The surface that the binder covers on the target, an acyl-CoA thioesterase from Myxococcia, is a stretch of β-sheet and its neighbouring loops, where charged side chains lie among small polar and hydrophobic ones. The binder is an 82-residue minibinder.

Target sequence: MRHHTQRLRVNFVDTDLSGRIHYTAAMRYFETTEHALMRAVFAELDEERPMLPRVHVEADFKAMLSWEDEIDCTARILKVGRSSLTFGYDVVRSDDGLEVITGKIVAVSVDPRGRSAPLSDGLRAALEKDLAAGIP

Starting binder sequence: GKPPKVKAHVQILSDGEPLETALYEVKSFEEARELAERLLKEAKEEYGDDFELRMFARSEDGKKATITATGKDMELEVEYSN

Computed backbone of the complex, before any changes:
């Protein structure tokens, strides 16, 4: 299954007064990393991107982060369904590898009318490769 | 039964700056060490002497290993902890 790891930095705006990150910051880390993953996948394809609205989001916060910490966020394809994609996420602190956040997002491919539509065979094959995005 | 899965967070650095970073899932600390050996050789071929490899491995039961090497030394140093 395809995966991508992105180095990110915890910005001040990501934190609250207690020094913990806002839960919405986790969504930005996931989204930034998933965009990089999918950009690399579609760079291999001669196909238009399908509409992929998200239908389920979950996250577990396991440790605190501080402003200026560097993190590595990994997005991974967990499952390729008929019309759905399940993404898994792992966020670790870069300096010691501490697991900070885990997450899962489900997206569904839809047609212009908003009804579920099957993923193409080409996209399925590209997502099921066992390699990092952007590296063949 | 099977041993706990291990997540291995890998960094290839030059002068403290990341050249590559990745997260792997392996079956054991021995597989993590074997992965580090493979990645070390690949990094040597790509970056020559000027890199550092760092791997932070963690099992599901909370055991840890830190594995480090440099392009000049090409020798893994492994430190286990709980």

All structures, and all judgements of whether a substitution strengthens, weakens or preserves binding, are computed rather than measured. Each candidate is built on and compared with the baseline, the best design up to that point. Substituted positions always belong to the binder.

## Candidate 1: A22D and F56Q

A22D adds a charge to the binder's second strand, and F56Q removes an aromatic ring from the third. The starting design has no reliable placement on the target, so neither original residue has known partners. The candidate ranks worse. It too lacks a dependable pose, leaving no contacts to explain the decline.

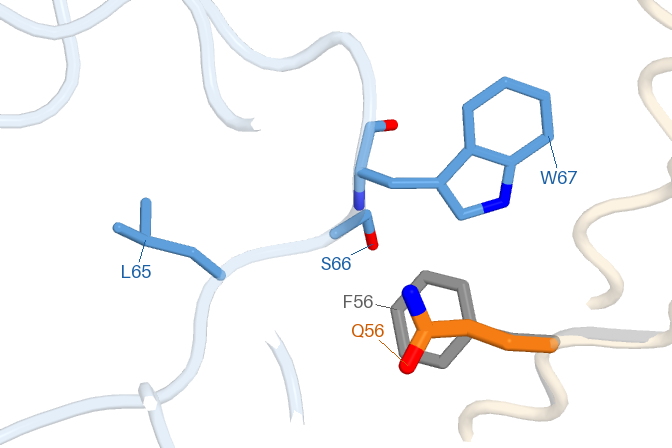
F56Q near target L65, S66 and W67, with the old binder laid onto the new pose; old side chains are gray, new ones orange and target residues blue. In every panel, a dashed line is a polar contact in that particular model; the text follows the consensus of the predictions, so the two can differ.

## Candidate 2: P18E and L23D

P18E and L23D replace nonpolar second-strand residues, whose partners are likewise undefined, with acids. The pair is predicted to be deleterious. The binding mode remains uncertain, so the cause cannot be traced.

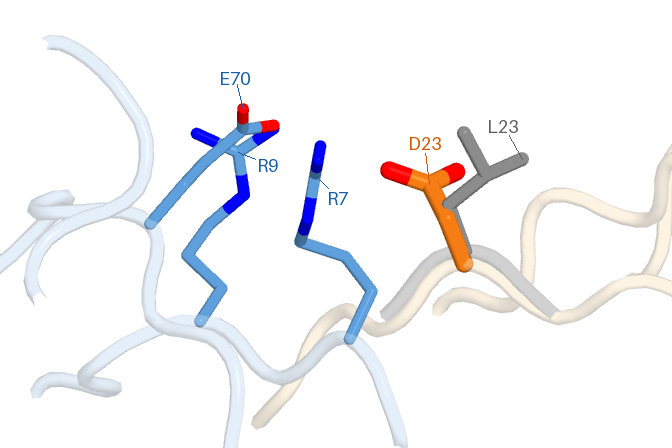
L23D near target R7, R9 and E70, with the old binder laid onto the new pose.

## Candidate 3: E17K and E25R

E17K and E25R reverse charges on the second strand, again with no established contacts. Predicted affinity increases, and this becomes the baseline. A defined pose emerges in which R25 forms a salt bridge with target D90 and lies against target R76 despite their like charges, while K17 finds no consistent partner. The bridge may help anchor the strand, although the substitutions are not separated.

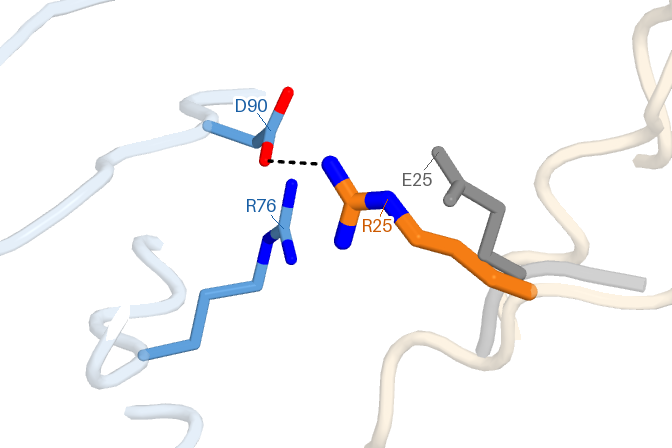
E25R with target R76 and D90.

## Candidate 4: K7R and Y24A

K7R alters a first-strand lysine that forms salt bridges with target D90 and E99, and Y24A truncates a second-strand tyrosine with no regular target contact. The result is expected to be a much weaker binder. The pose becomes unreliable. Arginine may fit the acidic site poorly, or the tyrosine may support the binder's own fold.

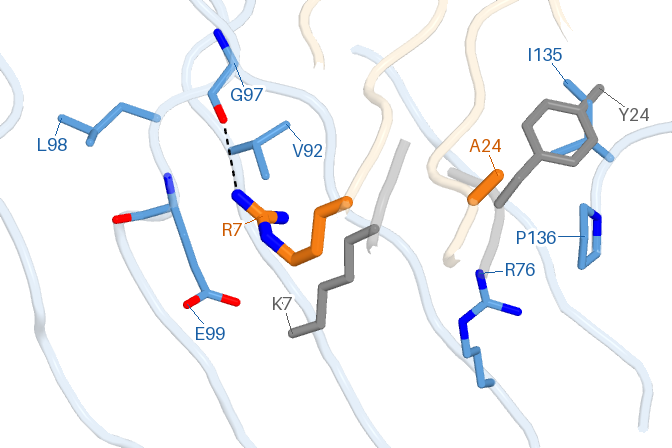
K7R and Y24A, with target residues including R76, V92 and E99.

## Candidate 5: T21L and D49E

T21, on the second strand, rests against target T5 and D72 and hydrogen-bonds to the latter. T21L is paired with D49E, in a loop without persistent target contacts. The candidate ranks far better and is carried forward.

L21 retains the packing and extends it to target R7, while E49 stays unengaged. The hydrogen bond to target D72 now comes from binder Q11, and binder H9 leaves D72 and S94. Leucine probably covers the nonpolar parts of these target side chains more fully than threonine, though a contribution from D49E cannot be excluded.

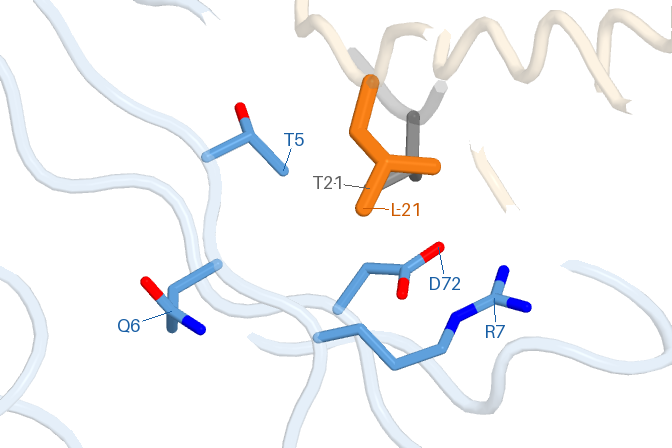
T21L with target T5, Q6, R7 and D72.

## Candidate 6: Q11D and L21I

Q11D changes the first-strand glutamine that hydrogen-bonds to target D72 and the backbone of S94. L21I reshapes the side chain lying across target T5, R7 and D72. Predicted affinity decreases sharply, and no reliable pose survives. Aspartate is shorter than glutamine and would likely repel D72, but isoleucine may share the responsibility.

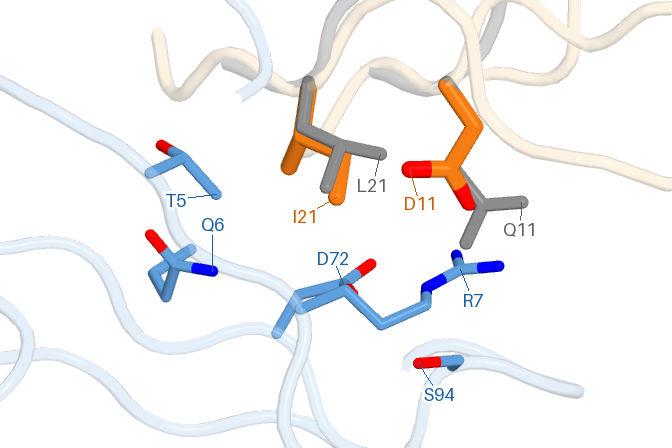
L21I and Q11D laid onto the earlier design's pose, with target residues including T5, R7, D72 and S94.

## Candidate 7: L21I and R25E

L21I, at the target's T5, R7 and D72 patch, now accompanies R25E, which replaces the arginine touching target R76 and bridging to D90. This combination is predicted to be strongly deleterious. I21 keeps the same neighbours, but E25 has no stable partner, binder Q11 moves from target D72 to R7, and binder P18 loses its packing on R7. Branching nearer the backbone may disturb the fit at position 21, although the lost salt bridge could also matter.

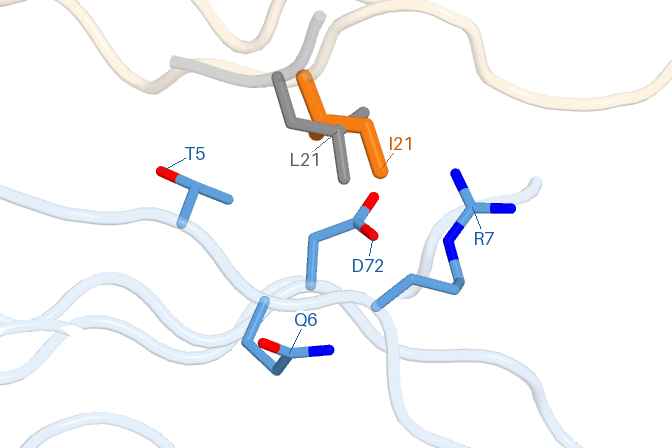
L21I with target T5, Q6, R7 and D72.

## Candidate 8: Q11Y and L19V

Q11Y puts an aromatic ring in place of the amide linking target D72 and S94, and L19V shortens a second-strand residue with no lasting contact. The candidate ranks far worse and cannot be placed with confidence. Tyrosine is plausibly too bulky to reproduce the glutamine's hydrogen bonds.

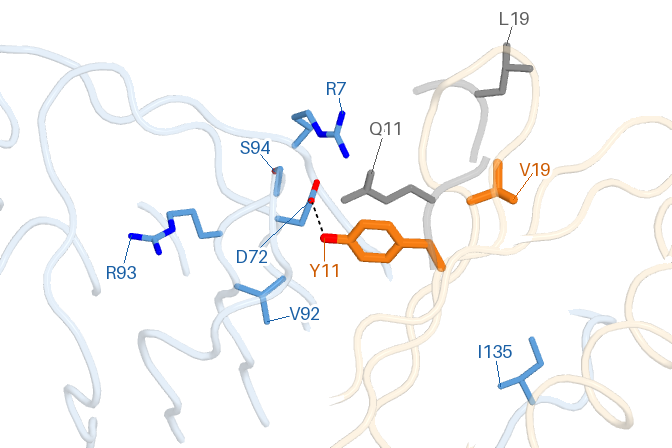
Q11Y and L19V, with target residues including R7, D72 and S94.

## Candidate 9: K7N and E20N

K7N removes the positive charge paired with target D90 and E99, while E20N changes an unengaged second-strand residue. A weaker binder is expected. In a shifted pose, N7 only grazes target E99, N20 brushes A133, and binder Q11 loses D72. A short, neutral side chain cannot replace the lysine's salt bridges, which probably contributes.

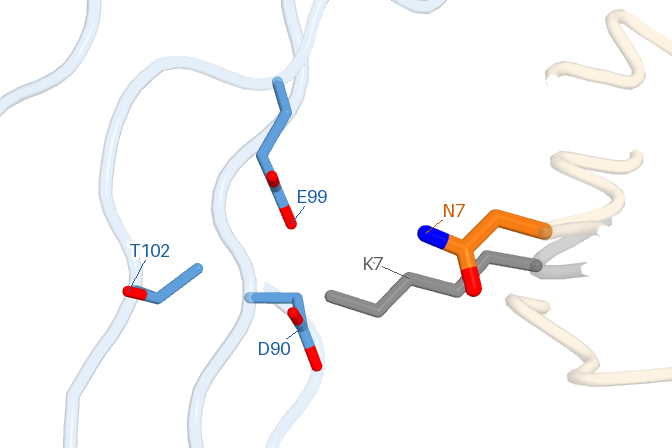
K7N with target D90, E99 and T102.

## Candidate 10: Q11L and A22S

Q11L makes the partner of target D72 and S94 nonpolar, and A22S adds a hydroxyl to a residue in marginal contact with target T5. Predicted affinity decreases greatly. The pose is again indeterminate, consistent with leucine's inability to form side-chain hydrogen bonds.

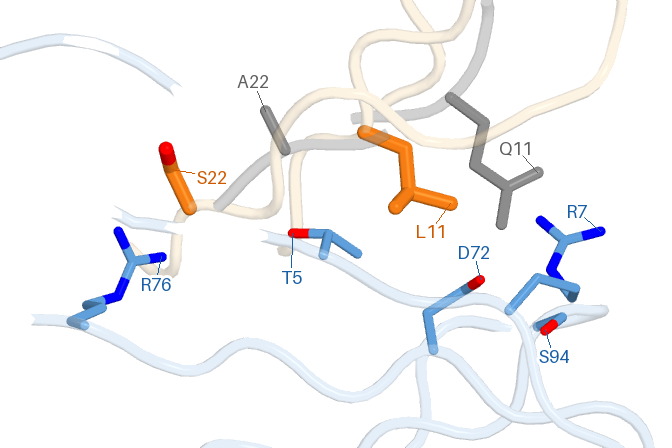
Q11L and A22S, with target residues including T5, D72 and S94.

## Candidate 11: Q11E and E20Q

Q11E keeps the length of the side chain reaching target D72 and S94 but makes it acidic. E20Q neutralises a residue with no regular partner. Together they are predicted to be highly deleterious, and no dependable pose remains. Glutamate lacks the amide donor and would face the negative D72, suggesting that length alone is insufficient.

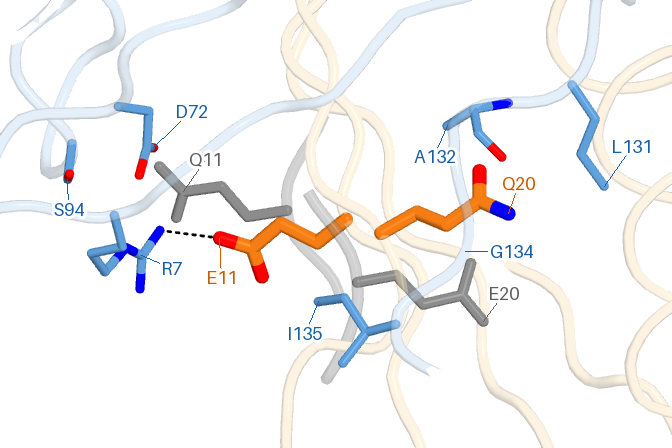
Q11E and E20Q, with target residues including R7, D72 and S94.

## Candidate 12: E20Q and R25E

E20Q, at that unengaged position, is combined with R25E, which gives up the arginine lying against target R76 and paired with D90. The candidate is expected to be a stronger binder and becomes the baseline.

Q20 remains unengaged, while E25 forms a salt bridge with target R76. Binder L23 gains packing on R76, and binder K7 lies against D90, losing its bridge to E99 and approaching the like-charged R76. Exchanging repulsion for attraction at position 25 is a plausible benefit, but it depends on context, since E25 is also present in the starting design and candidate 7. The comparison casts further suspicion on L21I in candidate 7 and Q11E in candidate 11.

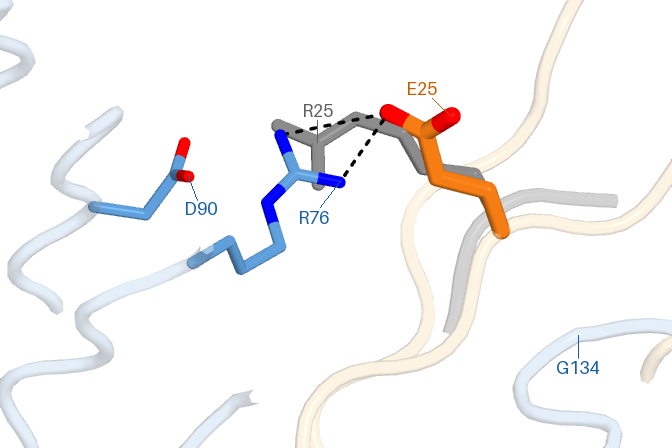
R25E with target R76, D90 and G134.

## Candidate 13: E31D and F56K

E31D shortens a first-helix residue with no consistent target contact, and F56K replaces the ring resting on target loop residues D96 and G97. The candidate ranks far worse. The binder shifts, K56 touches D96 but not G97, and binder Q11 releases target D72. A flat ring probably suits the exposed backbone at glycine better than a flexible chain, even one opposite in charge to D96.

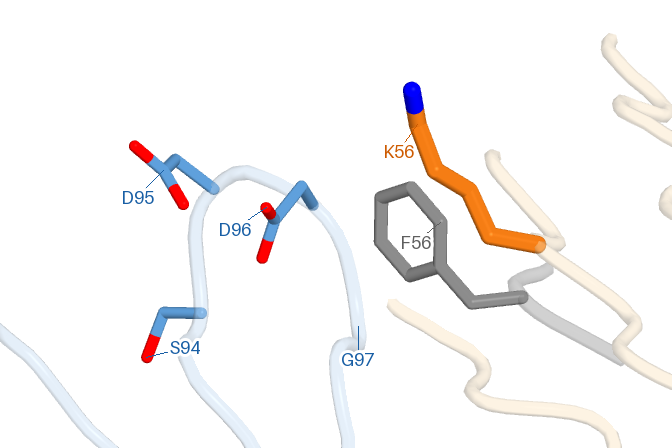
F56K with the target loop from S94 to G97.

## Candidate 14: L21Y and R58W

L21Y enlarges the residue covering target T5, R7 and D72, and R58W replaces a third-strand arginine lying against target E99. Predicted affinity decreases substantially. Y21 adds a hydrogen bond to the backbone of target R7 and W58 reaches V92, yet the pose moves, separating binder Q11 from D72 and binder L23 from R76. The larger rings may gain local contacts at the expense of the overall fit.

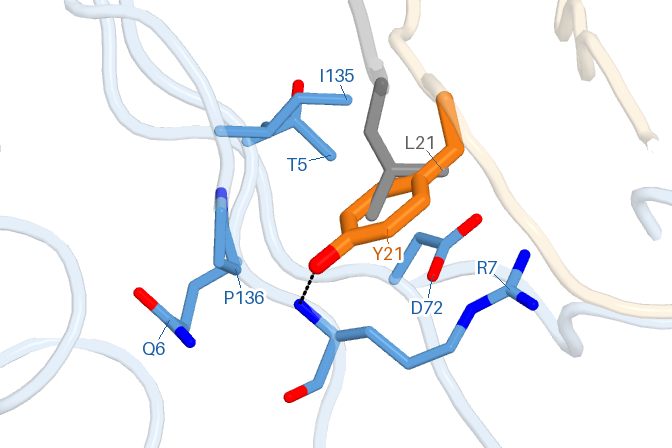
L21Y with target residues including T5, R7 and D72.

## Candidate 15: V26Q and R54H

V26Q changes a second-strand residue without a persistent partner. R54H replaces a third-strand arginine that hydrogen-bonds to the backbone of target S94 and D95. A much weaker binder is expected. Neither new residue engages the target steadily, and the displaced binder loses the bond from Q11 to target D72. Histidine is probably too short to hold the loop.

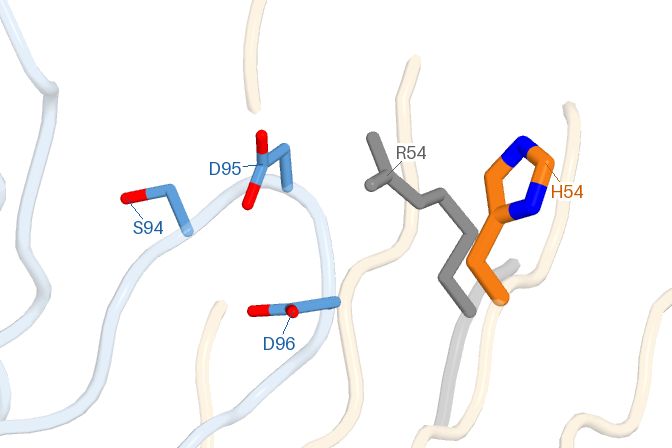
R54H with target S94, D95 and D96.

## Candidate 16: Q11N and E25L

Q11N shortens the amide bonded to target D72 and S94, and E25L removes the charge paired with target R76. The pair is predicted to be severely deleterious, with no trustworthy pose. Asparagine may fall short of its partners and leucine cannot form a salt bridge, so either could be responsible.

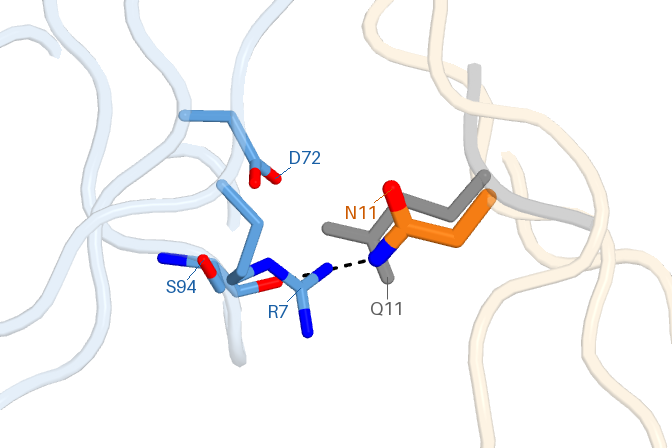
Q11N with target R7, D72 and S94.

## Candidate 17: K2P and E45K

K2P lies in the N-terminal loop and E45K in the first helix, and neither original residue contacts the target consistently. The substitutions are predicted to be neutral, and the baseline is retained. The new residues also stay off the interface, which likely explains the tolerance, although binder R54 loses its bond to target S94.

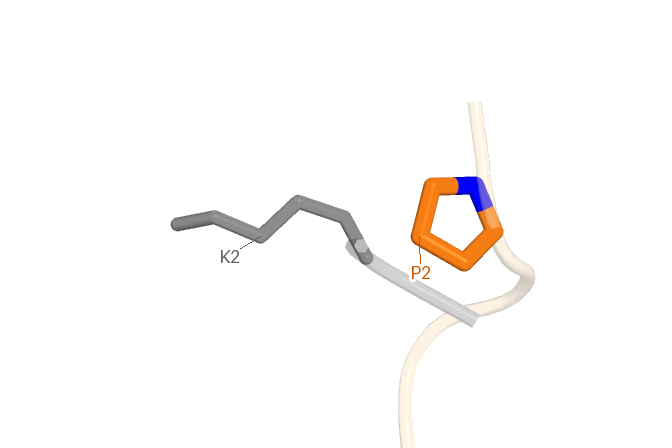
K2P, with no target residue close enough to be drawn.

## Candidate 18: E25W and F56H

E25W replaces the salt-bridge partner of target R76, and F56H alters the ring on target D96 and G97. The candidate ranks worse. W25 lies against R76 and D90, while H56 preserves the loop packing and adds a hydrogen bond to the D95 backbone. The binder nevertheless shifts, and its Q11 loses target D72. The added contacts apparently do not compensate for this and the missing salt bridge.

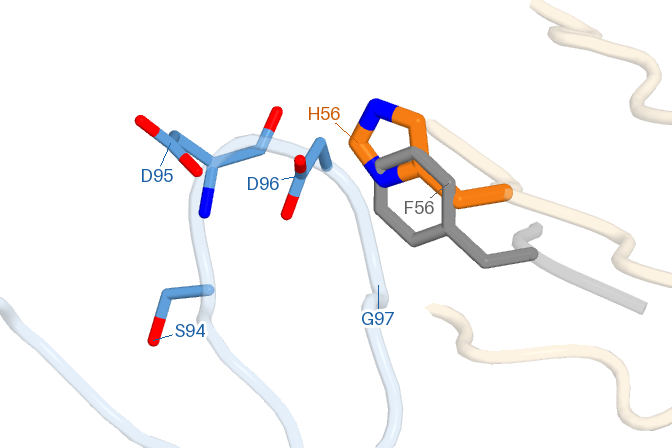
F56H with the target loop from S94 to G97.

## What the predictions favor

Candidate 12 is the best design overall. It carries E17K, E20Q, T21L and D49E, with position 25 back at its original glutamate. It ranks far better than the start and has a confidently predicted interface.

Final binder sequence: GKPPKVKAHVQILSDGKPLQLALYEVKSFEEARELAERLLKEAKEEYGEDFELRMFARSEDGKKATITATGKDMELEVEYSN

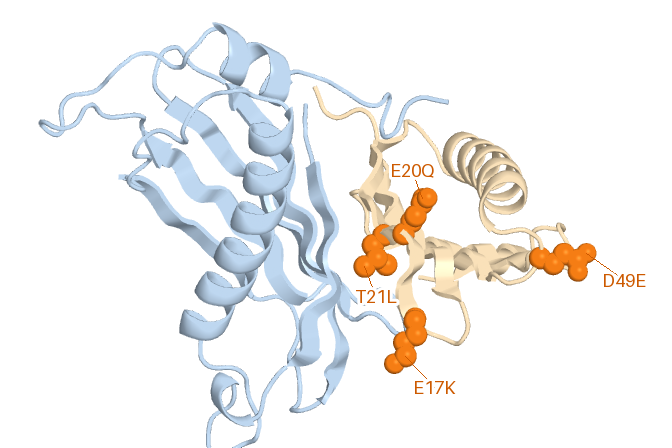
The final complex, with the target pale blue, the binder pale orange and side chains that differ from the start as orange spheres.

Because substitutions come in pairs, individual preferences remain inferences. On the target's sheet, the predictions favor glutamine at binder position 11, linking D72 to the S94 backbone, and leucine at 21, covering T5, R7 and D72. The target's charged pair is best met by lysine at 7 for D90 and, in this setting, glutamate at 25 for R76, with binder L23 packed across T74, R76 and D90.

Along the target's loop, the favored binder residues are a long hydrogen-bond donor, R54, for the S94 and D95 backbone, an aromatic F56 over D96 and G97, and R58 against E99. Binder H9 and P18 add packing on target V92 and R7, respectively.

The predictions argue against replacing Q11, since every candidate that does so loses its pose. They also disfavor β-branched or aromatic residues at 21, removal of the charges at 7 or 25, and extra contacts that displace the binder and pull its Q11 away from target D72.